Mutations at the interface of a minibinder and a DUF669 domain-containing protein

The surface covered by the binder in this study took in strands, loops and one face of a helix on a DUF669 domain-containing protein. It was rich in lysines, with aromatic, polar and acidic side chains among them. The structures and effects described here were predicted by a structural model and have not been verified by measurement.

Target sequence: MSNVFAKFDKEFDVKGLREDLKNISTGDTEYKEVPLGTYEVKIEKLELAESKSGKPMVSCWMRILEGEYKNSILFMNQVIHTPYGLHMANEFLRSLESCIEVEFESFTQYHNMLLNIHEAIDETYEYAVEYGETKKGFKTFKIVEVFEVE

Starting binder, 94 residues: SLREAVRALKQADSEEERREAAREILQELGMLDEDFYEDAKGLSDAQIRDAAEDDFDYFYDDNILNRLGLSLSNEQFDITLDVWVQALIERRDQ

The predicted pose of the binder on its target:
Amino acid sequence: MSNVFAKFDKEFDVKGLREDLKNISTGDTEYKEVPLGTYEVKIEKLELAESKSGKPMVSCWMRILEGEYKNSILFMNQVIHTPYGLHMANEFLRSLESCIEVEFESFTQYHNMLLNIHEAIDETYEYAVEYGETKKGFKTFKIVEVFEVE
Amino acid sequence: SLREAVRALKQADSEEERREAAREILQELGMLDEDFYEDAKGLSDAQIRDAAEDDFDYFYDDNILNRLGLSLSNEQFDITLDVWVQALIERRDQ
Repeated sequence: MSNVFAKFDKEFDVKGLREDLKNISTGDTEYKEVPLGTYEVKIEKLELAESKSGKPMVSCWMRILEGEYKNSILFMNQVIHTPYGLHMANEFLRSLESCIEVEFESFTQYHNMLLNIHEAIDETYEYAVEYGETKKGFKTFKIVEVFEVE
Repeated sequence: SLREAVRALKQADSEEERREAAREILQELGMLDEDFYEDAKGLSDAQIRDAAEDDFDYFYDDNILNRLGLSLSNEQFDITLDVWVQALIERRDQ
């Protein structure tokens, strides 16, 4: 039985298909592009991930809490294998006011630091984020206010 | 639309079709715009490829994976990056 269909597993991008299906299911309701502006958010995900081309990347999901775009997610990604990218990631992390010192000593240390930052802010803080865009279409994220969750 | 261009790449049956769909994806992302060509001036081929790889990683993740919920295979990603790098190099040399 499995041998009859094993050729399809080699012929098609099964990993990509599973990922596409998962994304469709999680977003089957109305998809609205979130316009630029300021939003109240919580940090739902903060982790060190691997980009498509194999680079270390900070991945942050900001869930919108109020208004017309409630429950939409703002996605931040920032490769950190360059000094500029690392600087940008560090400045964003510092703005979260986790009380954890943001430093880069190694990617293993940075991974653990992101886990600690996320644990410290999860269910503790919410943020006002200014969601912008550069001339070339790179999204920008500036934390402009920090709210303590009761 | 970007969604249509990505689907065209996924459905392409020849190298020519894949490269055509890849170019359409780049057009929809605005990556063939004058501002990107200006950034390539003064860079070597290797510098262009390095910068382009990072930028395409970003636009893929943001526009295709996260916003559309679609993914590209390694081959589809690589051919689209290659098409963009060649366009940047050709325009730099003009």

The binder laid its fourth helix across the target, from Ser51, Lys52 and Ser53 to Phe75, Asn77 and Phe138. Its third helix met the target's Lys135 and Lys136, the start of its fifth helix lay by Lys52, and the loop after the fourth approached the target helix bearing Asp20 and Asn23. Each variant carried one new mutation in the binder and was compared with the reference, meaning the best design up to that point.

1. E53L replaced a glutamate in the binder's fourth helix that rested against the target's Ser53 and formed a salt bridge with its Lys55. Our model suggested that the mutation hindered recognition of the target, and the starting design remained the reference. Leucine kept the contact with Ser53 but had no charge to offer Lys55. Nearby, the binder's Asp57 gained a hydrogen bond to the backbone of target Lys52, but Asp54 lost its bond to target His81 and some packing loosened. The missing ion pair was the likeliest cause.

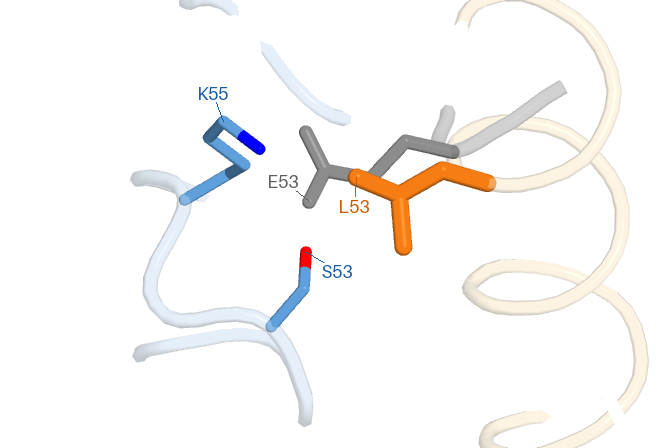
E53L beside target Ser53 and Lys55, with the old side chain in gray, the new one in orange and target residues in blue. The close-ups each come from a single predicted structure, whose polar contacts are dashed; the text goes by what most predictions agree on, which may be fewer bonds.

2. Q27E placed a negative charge in the binder's second helix, where Gln27 had no lasting contact with the target. The predicted affinity roughly equalled that of the reference, and the mutation was not kept. Glutamate found no partner either. An added acid apparently offered little when no target lysine lay within reach.

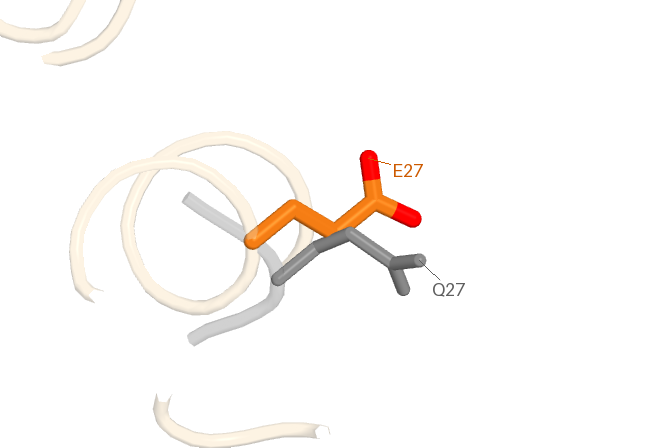
Q27E, with no target residue near enough to be drawn.

3. D57Q altered an aspartate in the binder's fourth helix that nestled against the target's Ser51 and Ser53, hydrogen bonding to both side chains and to the backbone of Ser53. The variant was worth a look, because it severely impaired predicted binding, and it was set aside. Glutamine lay against Ser51 and Lys52 and bonded to the backbone of Lys52 and Ser53, but the bonds to the serine side chains were gone. A short carboxylate can accept hydrogen bonds from closely spaced hydroxyls, and the longer, neutral amide probably could not reproduce that fit.

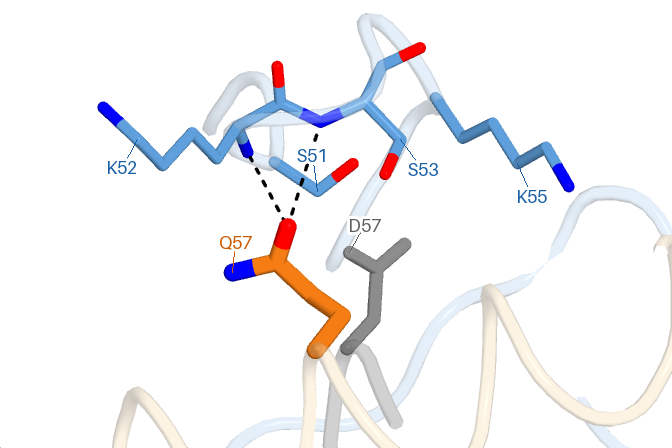
D57Q with target Ser51, Lys52, Ser53 and Lys55.

4. G69L added a side chain in the loop after the binder's fourth helix, where Gly69 only brushed the target's Asp20 and Asn23. Our model suggested that the mutation greatly hindered recognition, so the reference stood. The variant could not be placed reliably on the target, which left no contacts to interpret. A branched, nonpolar group may have been a poor match for these polar surroundings.

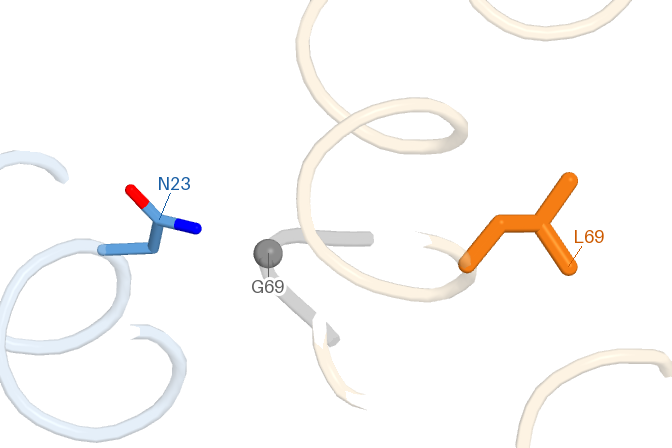
G69L laid onto the reference pose, next to target Asn23.

5. F77M exchanged the ring in the binder's fifth helix that leaned on the target's Lys52 and Ser53. The predicted affinity trailed far behind that of the reference, and Phe77 was retained. No dependable binding arrangement emerged. Methionine is also hydrophobic, but it is flexible and lacks the broad, flat face that an aromatic ring can present to a lysine chain. Shape therefore seemed to matter here as well as hydrophobicity.

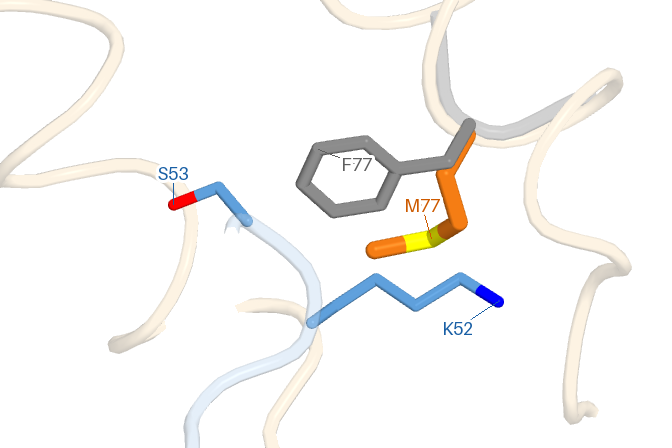
F77M superimposed on the reference pose, with target Lys52 and Ser53.

6. D54Y replaced an aspartate in the binder's fourth helix that paired with the target's Lys55 and hydrogen bonded to its His81. This variant merited attention for sharply weakening predicted binding, and it was discarded. Its position on the target was uncertain. Tyrosine removed the charge and brought a large ring to a site that had held a small acid, and either change could have been responsible.

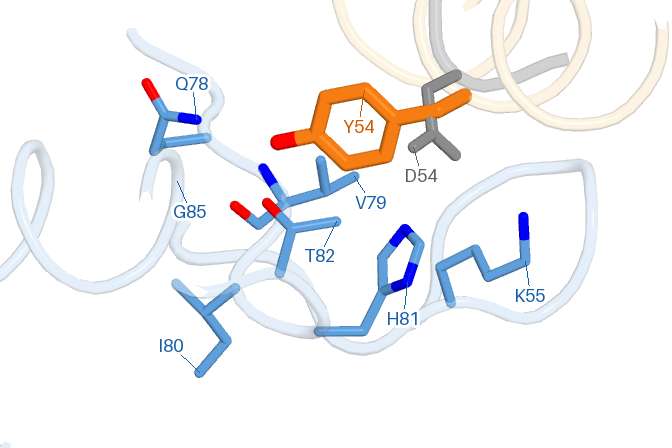
D54Y laid onto the reference pose, among target Lys55, His81, Thr82 and neighboring residues.

7. N63E changed an asparagine in the binder's fourth helix that had no persistent partner on the target. Our model suggested that the mutation enhanced recognition, and the variant became the reference. Glu63 formed a salt bridge with the target's Lys139, although the binder's Tyr58 slipped out of contact with target Asn77. Glutamate's extra length and charge probably let an idle position engage the lysine. Unlike the acid tried at position 27, this one had a positive partner in range.

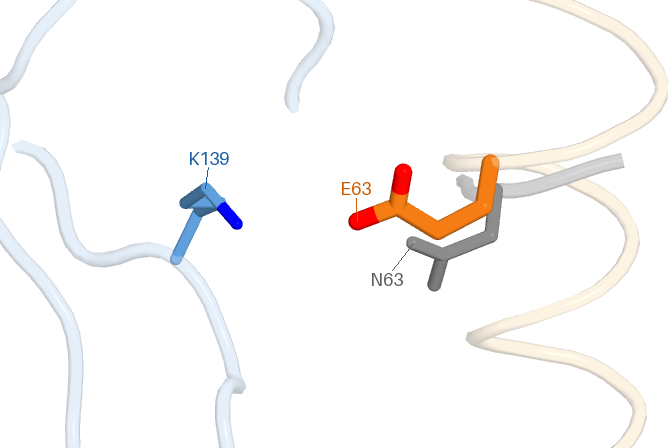
N63E and target Lys139.

8. D54E, made with N63E in place, lengthened by one methylene the binder's aspartate that held the target's Lys55 and His81. The predicted affinity fell short of that of the reference, and Asp54 stayed. Glutamate still bonded to His81 but lost the salt bridge with Lys55, and the binder's Asp57 no longer rested on target Ser51. Charge alone was thus insufficient. Together with the tyrosine variant, this suggested that the site needed an acid short enough to meet both partners at once.

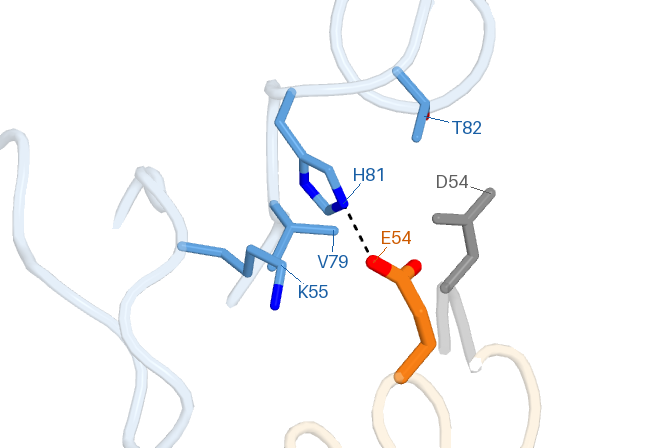
D54E with target Lys55, Val79, His81 and Thr82.

9. F59Y added a hydroxyl to the ring in the binder's fourth helix that lay against the target's Gly137 and Phe138. The variant was notable because so small a change greatly impaired predicted binding, and it was not adopted. The model could not settle on a bound arrangement. A glycine lets a ring come very close to the backbone, and such a snug fit may have left the hydroxyl without room or a hydrogen-bonding partner.

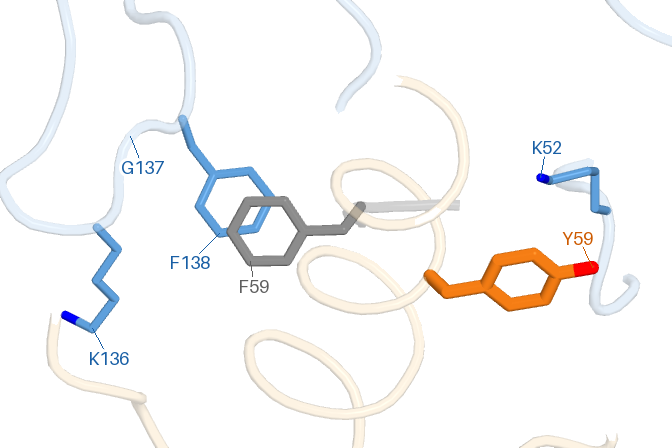
F59Y with target Lys52, Lys136, Gly137 and Phe138.

10. D39N neutralized an aspartate in the binder's third helix that lay alongside the target's Lys136 and formed a salt bridge with it. Our model suggested that recognition suffered badly, and the reference was unchanged. Asn39 held no lasting contact, and the binder shifted on the target. Since asparagine is almost the same size as aspartate, the result pointed to the charge, which may have helped fix this helix in position.

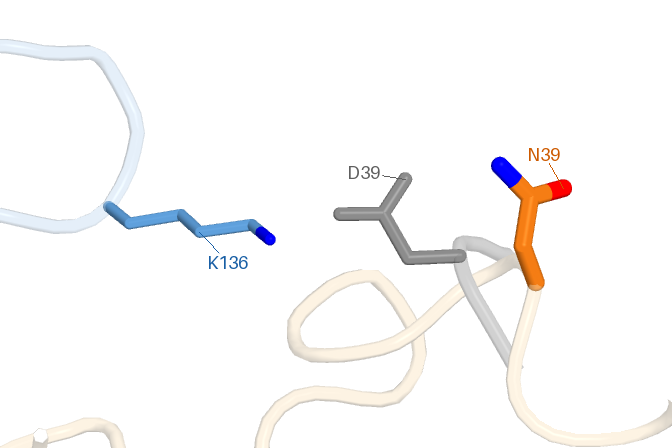
D39N and target Lys136.

11. D62T replaced an aspartate in the binder's fourth helix that only grazed the target's Phe75, Asn77 and Lys139. The predicted affinity exceeded that of the reference, and D62T/N63E became the new reference. Thr62 hydrogen bonded to the target's Asn77. The binder's Asn66 also gained a bond to Asn77, its Asp61 one to the backbone of target Lys52, and the backbone of its Gly69 one to target Asn23. Exchanging a poorly paired charge for a small hydroxyl-bearing side chain probably allowed this stretch to seat more closely.

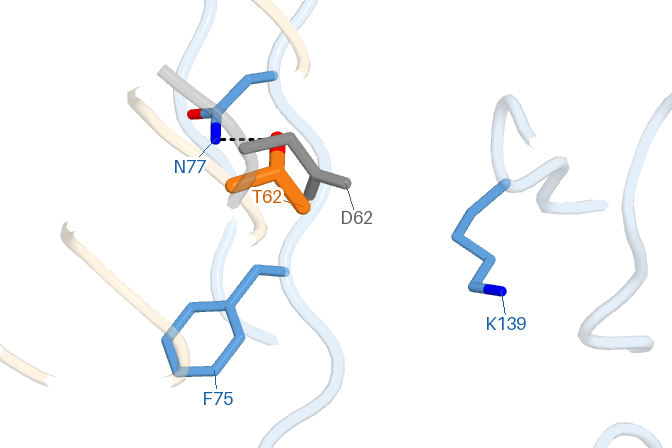
D62T with target Phe75, Asn77 and Lys139.

12. D33S altered a loop residue just before the binder's third helix that made no regular contact with the target. The variant deserved a look, because it improved predicted binding, and D33S/D62T/N63E took over as the reference. Ser33 did not engage the target either, and the only change at the interface was the loss of a hydrogen bond from the backbone of binder Ser71 to target Asp20. The contacts did not explain the gain.

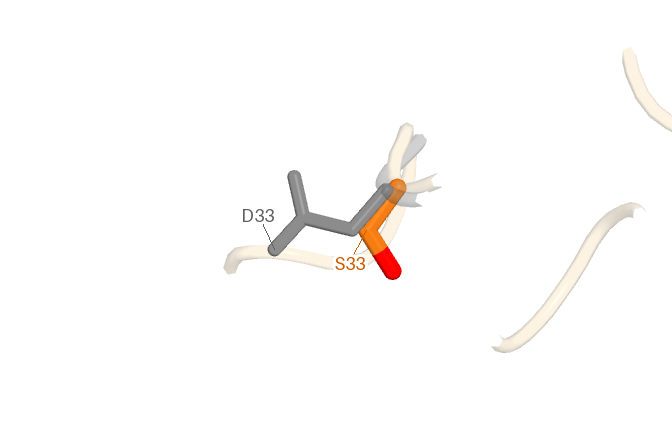
D33S, with no target residue close enough to be shown.

13. D39Y put an aromatic ring in place of the binder's aspartate that formed a salt bridge with the target's Lys136. Our model suggested that the mutation hindered recognition, and it was dropped. Tyr39 made only glancing contact with the lysine. As with asparagine, the loss of the ion pair was the probable cause. The penalty was smaller this time, but the two variants had been made on different references and could not be compared directly.

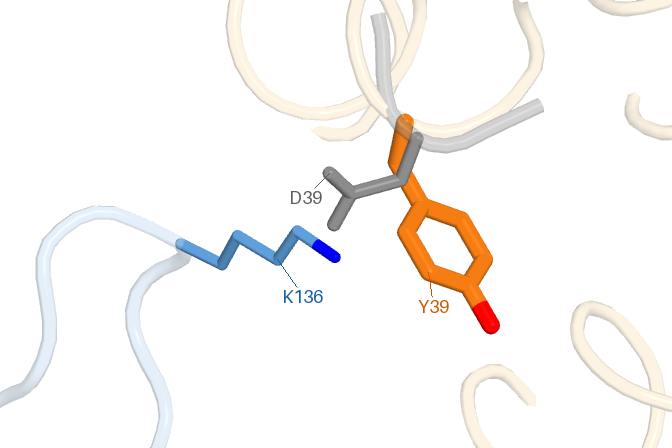
D39Y and target Lys136.

14. S71W enlarged a serine in the loop after the binder's fourth helix, which by then only skimmed the target's Gly16, Glu19 and Asp20. The predicted affinity lay far below that of the reference, and Ser71 was kept. Tryptophan established no stable contact, and hydrogen bonds from binder Asp61 to the backbone of target Lys52 and from binder Asn66 to target Asn77 disappeared. The bulky ring probably found no pocket on the target's helix and disturbed the seating of the binder's fourth helix.

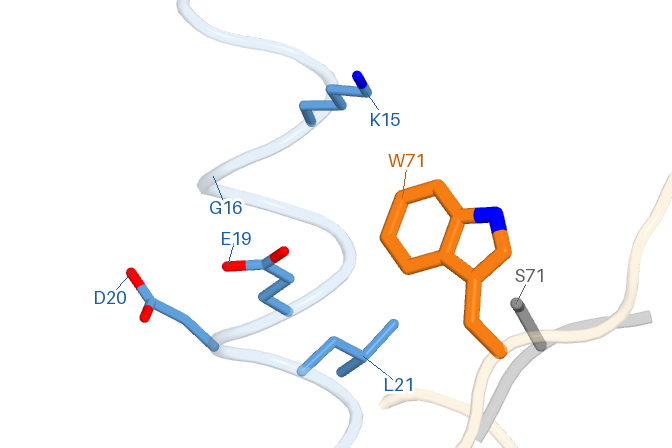
S71W with target Lys15, Gly16, Glu19, Asp20 and Leu21.

15. G69R replaced the binder's loop glycine, whose backbone now hydrogen bonded to the target's Asn23. The variant was of interest because it left predicted binding about where it had been, and it was not carried forward. Arg69 preserved the backbone bond, formed a salt bridge with target Asp28, and both bonded to and rested on target Tyr31. The binder's Arg3 also paired with target Glu30, and its Arg67 engaged Tyr31. The cost of ordering and desolvating flexible, charged side chains may have offset these additions. Glycine was evidently dispensable in this background, so the earlier loss with leucine may have reflected its nonpolar, branched shape or the different reference.

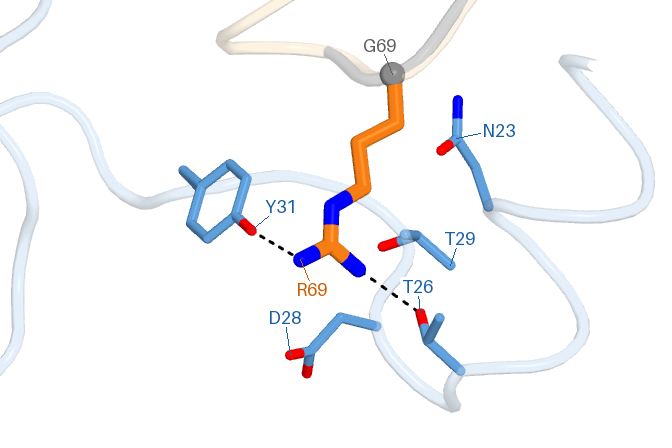
G69R with target Asn23, Thr26, Asp28, Thr29 and Tyr31.

The best design overall was D33S/D62T/N63E. It was predicted to bind far better than the starting design, and its interface was modelled with confidence.

Final binder: SLREAVRALKQADSEEERREAAREILQELGMLSEDFYEDAKGLSDAQIRDAAEDDFDYFYDTEILNRLGLSLSNEQFDITLDVWVQALIERRDQ

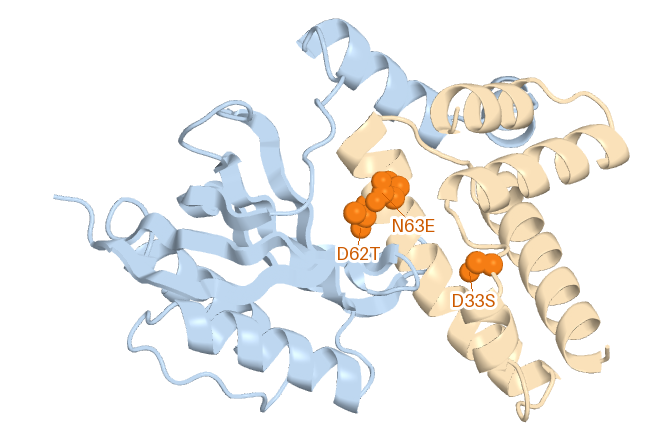
The final complex, with the target in pale blue, the binder in pale orange and the side chains that differ from the start as orange spheres.

The predictions favored a binder that met the target's lysines with precisely placed acids: Asp39 for Lys136, and Glu53 and Asp54 for Lys55, with Asp54 also reaching His81. The target's Ser51 and Ser53 were best served by the short carboxylate of binder Asp57. Phenylalanine was preferred at binder position 59, against target Gly137 and Phe138, and at position 77, against target Lys52. A small hydroxyl-bearing residue at binder position 62 suited target Asn77. Glutamate at position 63 also helped, although its salt bridge to target Lys139 was not a steady feature of the final model, and serine at position 33 helped without any direct contact.

The changes to avoid, according to the model, were neutralizing the paired acids, lengthening the aspartates at positions 54 and 57, and altering either phenylalanine even conservatively. Leucine at position 69 and tryptophan at position 71 were likewise disfavored in the loop facing the target's helix. Additional contacts at the rim did not in themselves raise predicted affinity, which appeared to depend more on the exact length, shape and charge of the side chains already at the interface.